A tryptophan on a helix, followed by a stretch of small residues and acidic side chains, marked the site examined here. It belonged to the target, a co-chaperone DjlA N-terminal domain-containing protein from Planctomycetia, and the binder was a nanobody (VHH) of 114 residues.

Target sequence: MNANELLLTIRRLRPNYCESELLRLALLVSFQLPHTPVSDDQDLDRLCQEVSWQLSAACDQHAAVAEEIDQLAAESATEYQAEHLWTLVRALKVQSQLLNFYLGPDELTV

Starting nanobody: QVQLVETGGGLVQPGGSLRLSCTASGFTVSEYSMTWYRQAPGKQRELVAVIFASGGSTNYTDSVRGRFTISRDNTKNMVYLQMNSLKPEDTAVYYCNVFFSTSWGQGTQVTVSS

The predicted pose of the binder on its target:
Amino acid sequence: MNANELLLTIRRLRPNYCESELLRLALLVSFQLPHTPVSDDQDLDRLCQEVSWQLSAACDQHAAVAEEIDQLAAESATEYQAEHLWTLVRALKVQSQLLNFYLGPDELTV
Amino acid sequence: QVQLVETGGGLVQPGGSLRLSCTASGFTVSEYSMTWYRQAPGKQRELVAVIFASGGSTNYTDSVRGRFTISRDNTKNMVYLQMNSLKPEDTAVYYCNVFFSTSWGQGTQVTVSS
């Protein structure tokens, strides 16, 4: 499926989205098409729904990590513990995982 | 290391119920959006349900809405999928995961057959 066909199909499936919402959804969906066989509009609609949930989850995870780091800073300003290091490691891992979602799997070359 | 272990699958008659469990280690389930996926033989893995990190809101694919309920127990670090009114088309291997993970557990087989 080429980019023009994809955008036209998503516009039919999401007629109430504004242009910026359609373009964002189409871009994120296009990153997953090499790994997700799509044979008809029902398959594409399911992928669009999943990508929309992933974007919502990404926003939640950024906020949750930020809040956890703020609480850690407030509680442990004077003393370092192993759980503090684990929290920082988890925060970095979350950001790395979300970059793959935003950039697409083919953009990681290492 | 993050690990997820799915249990609770089995053979059940149409209209029956099962409760799947997901035990997580290496992270806290309340801090992440947790998902259930399923994969029938010869088909692609599909998202079934999500429970979002903040607020605990949930969402479901249309084919299971009203029949399945995702939940979590933060004190046990577990996620559940309550499956009611099961149909033959629900037959699949069920997996839990964090969104964006590339690591999958073994899953748990659910077979709905008369």

All structures and effects on binding were computed, and are plausible estimates rather than measurements. Numbering is sequential along each chain and follows no antibody scheme. Every mutation was in the binder.

In the starting model, target Trp53 lay against binder Leu47, Val50, Asn59 and Phe99. Of the binder's loops, CDR1 met target Gln61, Arg90 and Val94, CDR2 covered target Ser56 and Ala57, and CDR3 placed Phe100 among target Gln54, Ala58, Leu98 and Phe101.

## Round 1

Compared with the starting design, Tyr32→Arg + Ala53→Val + Ser54→Arg was predicted to bind far more strongly, and was carried forward. Arg32 exchanged the tyrosine's packing on target Gln61 and Val94 for a hydrogen bond to Gln97. Positions 53 and 54, which had only grazed target Asp60, now formed backbone hydrogen bonds with it. Both also rested on target Ala64, while Arg54 lay across Ala63 and formed a salt bridge with Glu67. A long, positive side chain plausibly suited this acidic stretch, although no mutation could be credited alone.

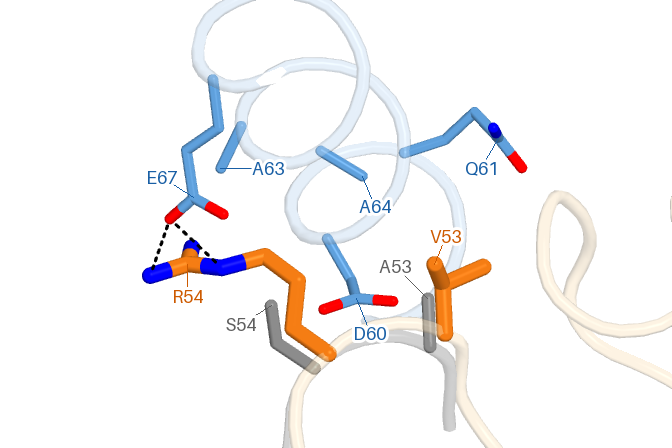
Ser54→Arg and Ala53→Val near target Asp60, Ala64 and Glu67, with old side chains gray, new ones orange and target residues blue. In every panel, a dashed line is a polar contact in that particular model; a bond that most other predictions lack is treated as absent in the text.

## Round 2

After Phe99→Met + Ser101→Thr, modelled binding tentatively improved, and both mutations were kept. Met99 retained the ring's contacts with target Gln54 and Ala57 but not Trp53, while position 101 still only brushed target Gln97. Binder Phe100 gained target Ala57, and target Glu50 traded its contacts with binder Tyr37 for a backbone hydrogen bond with binder Leu47. Flexible methionine may have let the surfaces settle together.

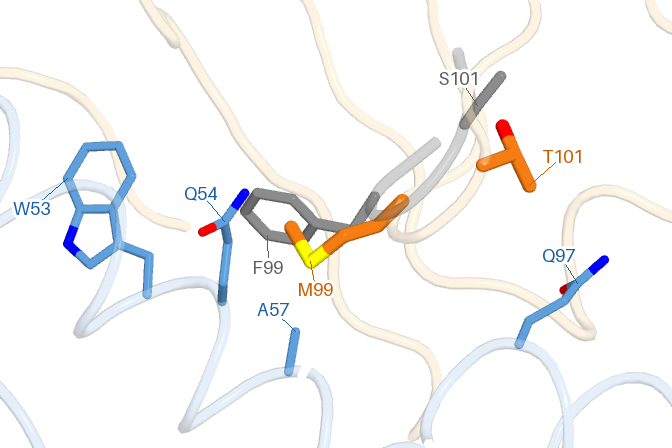
Phe99→Met and Ser101→Thr near target Trp53, Gln54, Ala57 and Gln97.

## Round 3

Arg32→Thr + Phe100→Val seemed to hurt predicted binding greatly, and was discarded. Thr32 hydrogen-bonded to target Gln61, giving up Gln97 and also Val94, which Arg32 had by then come to touch. Val100 kept only target Phe101, presumably being too small to fill the largely nonpolar patch.

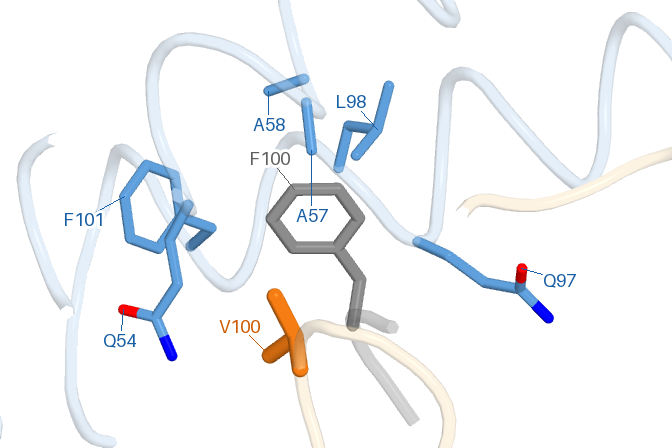
Phe100→Val near target Ala58, Leu98 and Phe101.

## Round 4

With Arg54→Phe + Asn59→Asp, computed affinity slipped, and neither was kept. Phe54 preserved the backbone hydrogen bond and still lay along the helix, but lost arginine's salt bridges to target Asp60 and Glu67. Asp59 stayed on target Trp53 and added a hydrogen bond to it, so the lost charge pairing seemed the likelier cost.

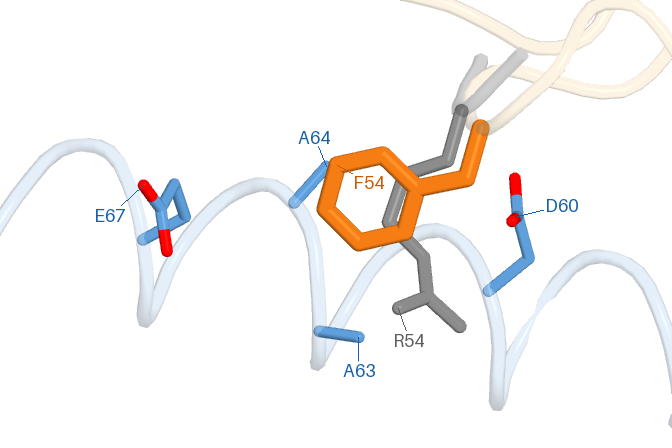
Arg54→Phe near target Asp60, Ala63, Ala64 and Glu67.

## Round 5

Arg32→His + Val53→Ala was predicted to be a large setback, and was dropped. His32 lost the hydrogen bond to target Gln97 and scarcely reached Val94. Ala53 kept its backbone bond to target Asp60 but no longer covered Ala64. Both replacements were probably too short.

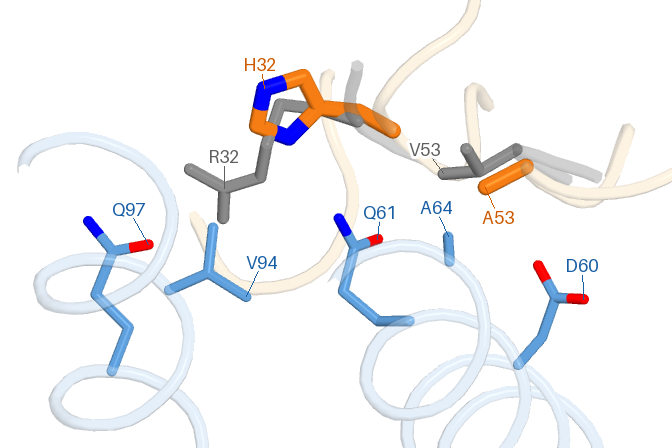
Val53→Ala and Arg32→His near target Ala64, Val94 and Gln97.

## Round 6

Against the best design so far, Met99→Asn + Phe100→Arg was expected to bind far more weakly, and was rejected. The variant could not be placed reliably on the target, so its contacts were unknown. Burying polar and charged groups is costly, which may have mattered beside target Ala57, Leu98 and Phe101.

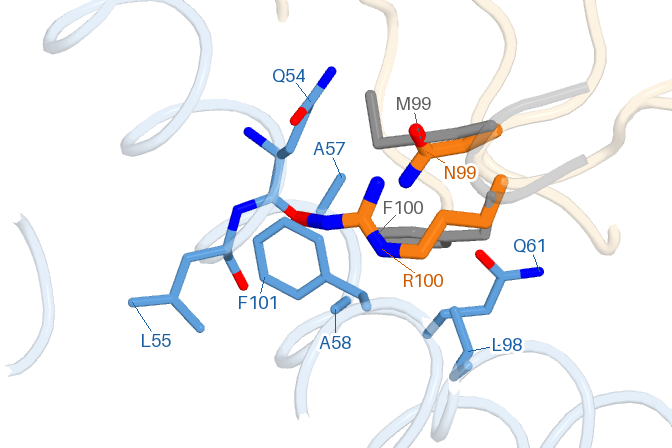
Phe100→Arg and Met99→Asn with target Ala57, Leu98 and Phe101.

## Round 7

Modelled binding after Arg54→Leu + Phe100→Met appeared greatly reduced, and the pair was set aside. Leu54 kept arginine's packing without its salt bridges. Met100 held target Gln54 and Phe101 but lost Ala57, Ala58 and Leu98, suggesting that this patch required shape as well as hydrophobicity.

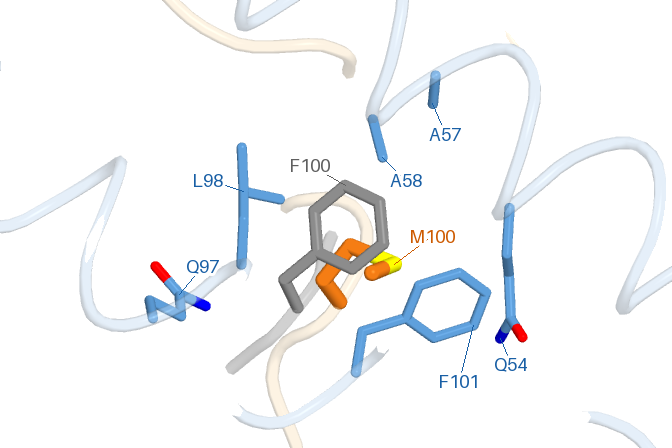
Phe100→Met near target Gln54, Leu98 and Phe101.

## Round 8

Arg32→Lys + Phe52→Leu + Thr101→Ile seemed to weaken predicted binding, and was not retained. Lys32 preserved the hydrogen bond to target Gln97 but left Val94, and Leu52 lost target Ser56. Binder Glu31 also lost its backbone hydrogen bond with target Gln61. Closer packing of Ile101 on target Gln97 apparently did not compensate.

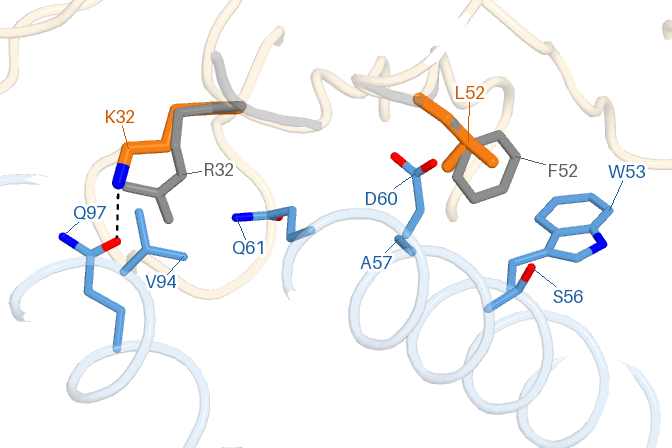
Phe52→Leu and Arg32→Lys near target Ser56, Val94 and Gln97.

## Round 9

Where Glu31→Asp + Met99→Phe + Phe100→Tyr was introduced, computed affinity fell steeply, and the variant was discarded. Asp31 kept the salt bridge to target Arg90 but lost the backbone bond with Gln61, while Phe99 matched methionine's contacts. Tyr100 left target Gln54, Ala57, Ala58 and Leu98, resting on target Asn100 and Phe101, perhaps because its hydroxyl fitted the patch poorly.

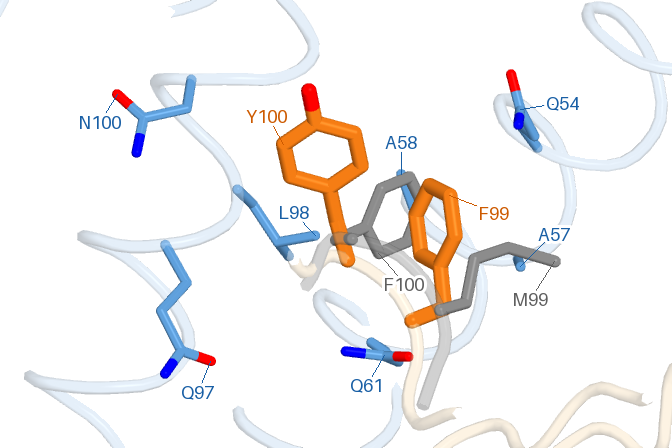
Phe100→Tyr and Met99→Phe near target Gln54, Leu98 and Asn100.

## Round 10

Ser33→Asn + Thr101→Tyr was, by prediction, a major setback, and was dropped. Asn33 replaced a backbone hydrogen bond to target Gln61 with packing on Ala57. Tyr101 found no stable partner, where threonine had skimmed target Gln97. These modest changes did not explain so large a decline.

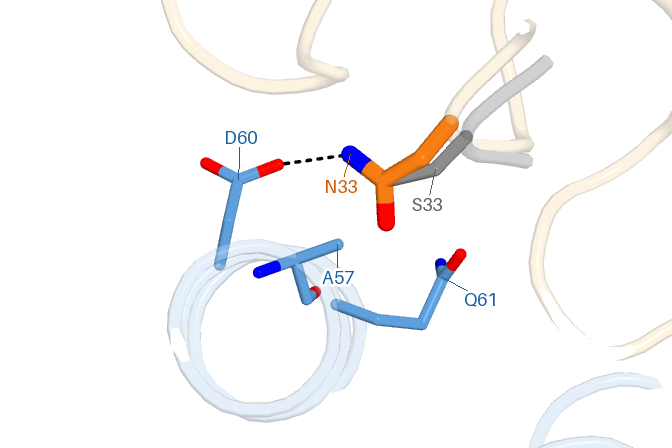
Ser33→Asn near target Ala57, Asp60 and Gln61.

## Round 11

Relative to the best design so far, Thr28→Ile + Phe52→Tyr was predicted to be the stronger binder, and took its place. Thr28 had lacked a lasting contact, whereas Ile28 leaned on target Arg90, as binder Glu31 now did too. Tyr52 stayed on target Ser56 and Ala57 but lost Asp60. The hydrocarbon stem of Arg90 may have suited isoleucine, though the mutations were not tested separately.

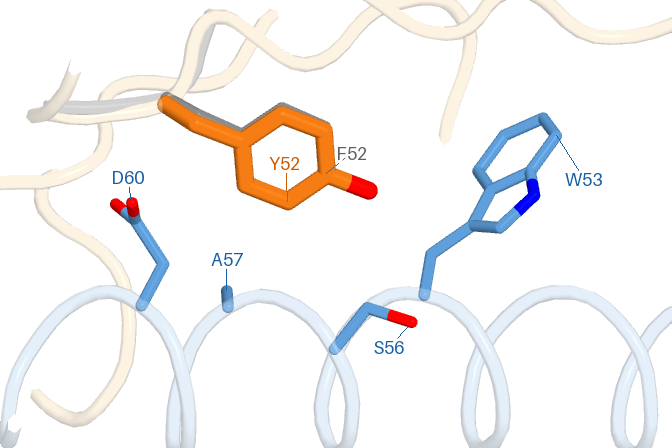
Phe52→Tyr near target Ser56, Ala57 and Asp60.

## Round 12

Following Ile28→His + Ser33→Arg + Tyr52→Ile, modelled binding looked much poorer, and the set was rejected. No dependable arrangement of the complex emerged. Ser33 had sat at the edge of target Ala57, Asp60 and Gln61, where arginine may have lacked room, but the loss of Ile28 and Tyr52 could equally have contributed.

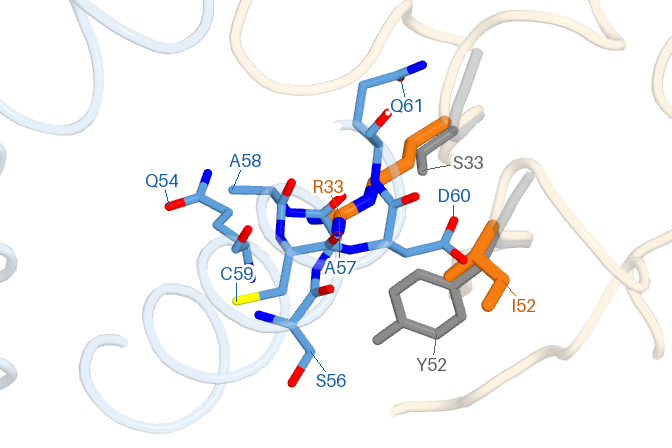
Ser33→Arg and Tyr52→Ile, laid onto the earlier design's pose, near target Ser56, Ala57 and Gln61.

## Round 13

Arg32→Ser + Arg54→Glu seemed to damage predicted binding severely, and was not kept. Ser32 lost the bond to target Gln97, and binder Glu31 lost its salt bridge with target Arg90. Glu54 brought negative charge beside target Asp60 and Glu67, probably turning attraction into repulsion.

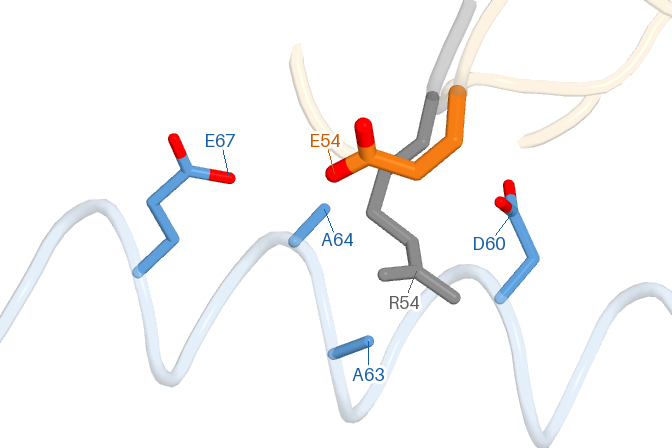
Arg54→Glu near target Asp60 and Glu67.

## Round 14

With Arg32→Asn + Ser33→Thr + Asn59→Leu, computed affinity dropped sharply, and the best design so far stood. Thr33 gained packing on target Ala57 and a hydrogen bond to Gln61, and Leu59 remained on target Trp53. However, Asn32 lost target Val94 and Gln97, and binder Ile28 left target Arg90, suggesting a wider loosening of CDR1.

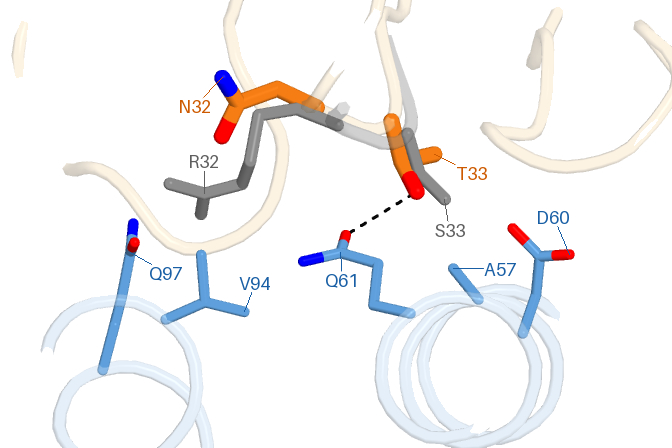
Ser33→Thr and Arg32→Asn near target Gln61, Val94 and Gln97.

## Round 15

Tyr52→Trp + Met99→Asp was likely a large step backward in modelled binding, and was discarded. Trp52 added contact with target Asp60, while Asp99 exchanged packing on target Gln54 and Ala57 for a hydrogen bond to Gln61. Binder Ile28 and Arg32 also lost their contacts, so the added charge or bulk may have shifted the nanobody.

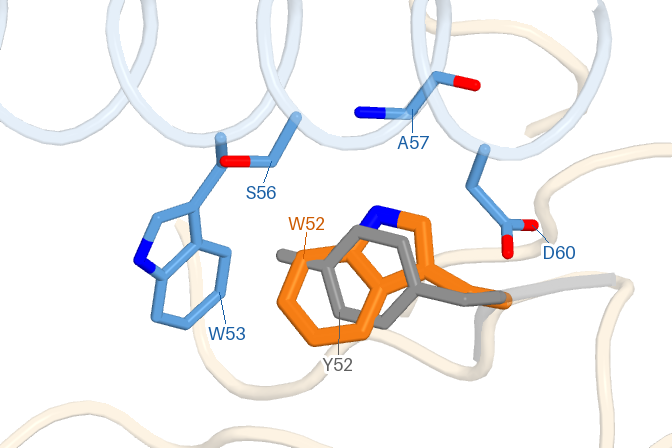
Tyr52→Trp near target Ser56, Ala57 and Asp60.

## Round 16

Beside the best design so far, Ser33→Gly + Val50→Leu + Phe100→Arg was predicted to be much the weaker binder, and was dropped. As in round 6, a variant carrying Arg100 had no trustworthy placement. A charge facing the nonpolar patch was a plausible cause, although changes at position 33, or at position 50 beside target Trp53, could not be excluded.

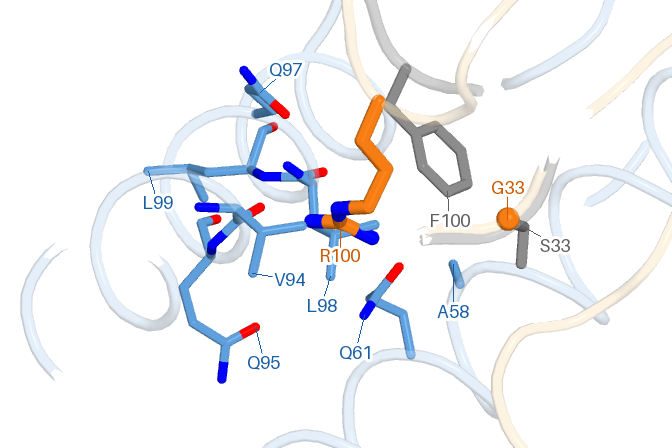
Phe100→Arg and Ser33→Gly, superposed on the earlier design's pose, near target Gln61, Val94 and Leu98.

## Round 17

After Ile28→Trp + Arg32→Ser + Asn59→Gln, expected binding appeared greatly diminished, and none was retained. Gln59 still lay on target Trp53, but neither Trp28 nor Ser32 engaged the target consistently. Losing their predecessors' hold on target Arg90, Val94 and Gln97 probably accounted for the decline.

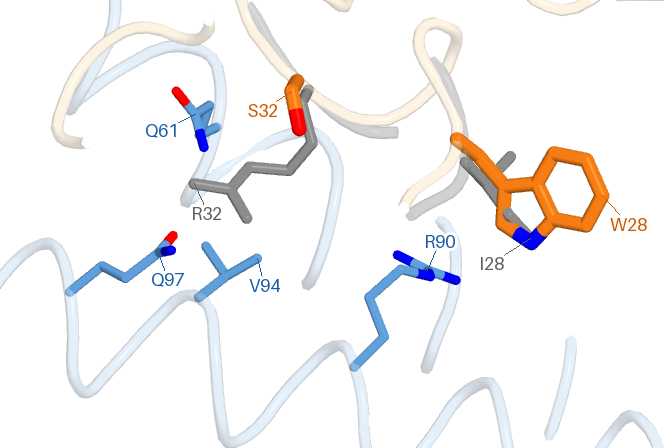
Arg32→Ser and Ile28→Trp near target Arg90, Val94 and Gln97.

## Round 18

Arg54→Gly + Met99→Ala + Phe100→Asn seemed very harmful to predicted binding, and was rejected. The complex was too uncertain for contacts to be assigned. Removing the CDR2 charge together with much of the nonpolar bulk of CDR3 presumably left too little to anchor it.

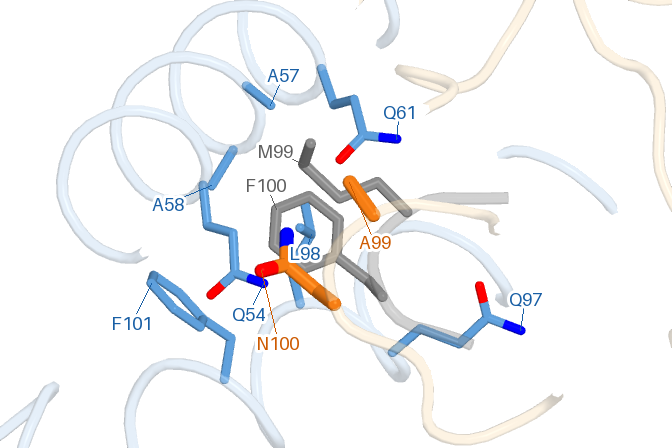
Phe100→Asn and Met99→Ala with target Ala57, Leu98 and Phe101.

## Round 19

Where Ile28→Glu + Val53→Tyr was made, computed affinity fell a long way, and the pair was discarded. Glu28 lost contact with target Arg90 despite its complementary charge. Tyr53 reached target Gln61 and Val65 and hydrogen-bonded to Glu68, but gave up the backbone bond to Asp60. Binder Arg32 also left target Val94, so the new contacts may have come at the expense of established ones.

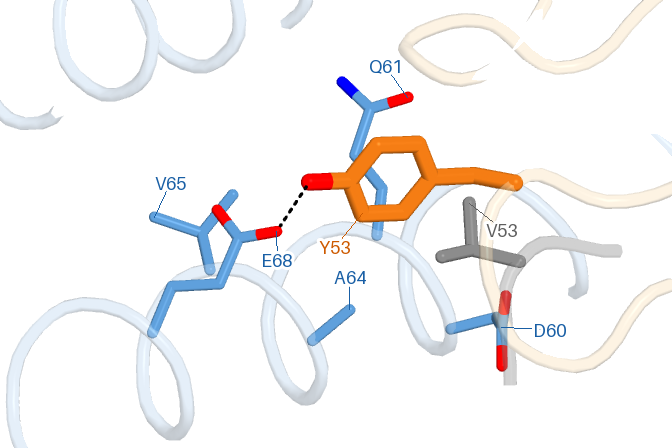
Val53→Tyr near target Asp60, Val65 and Glu68.

## The resulting design

The best design overall came from round 11, and was predicted to bind far better than the start. It carried Thr28→Ile + Tyr32→Arg + Phe52→Tyr + Ala53→Val + Ser54→Arg + Phe99→Met + Ser101→Thr.

Final nanobody: QVQLVETGGGLVQPGGSLRLSCTASGFIVSERSMTWYRQAPGKQRELVAVIYVRGGSTNYTDSVRGRFTISRDNTKNMVYLQMNSLKPEDTAVYYCNVMFTTSWGQGTQVTVSS

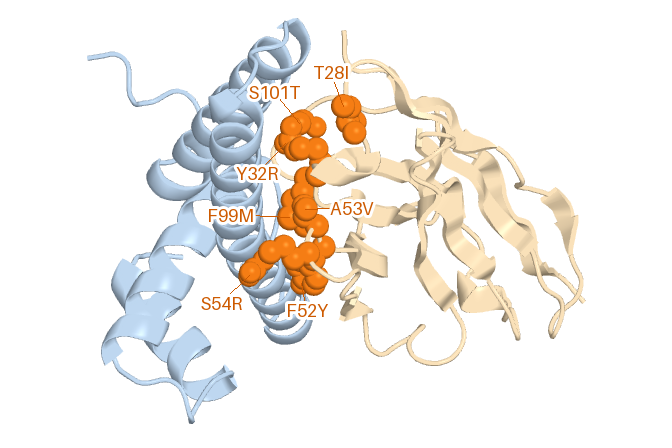
The whole final complex, with the target pale blue, the binder pale orange and side chains that differ from the start as orange spheres.

Because mutations always came in groups, preferences at single positions remained inferences. The predictions most consistently favored phenylalanine at binder position 100, filling the patch around target Ala58, Leu98 and Phe101; arginine at 54, pairing with target Asp60 and Glu67; and arginine at 32, long enough to lie on target Val94 while bonding to Gln97.

Around these, they favored valine at 53 over target Ala64, methionine at 99 and tyrosine at 52 over target Ala57, and isoleucine at 28 with glutamate at 31 against target Arg90. Binder Leu47, Val50 and Asn59 continued to cover target Trp53. The predictions disfavored variants with smaller or more polar residues at 99 and 100, neutral or acidic residues at 54, shorter side chains at 32, or anything larger than serine at 33, even when those variants gained hydrogen bonds.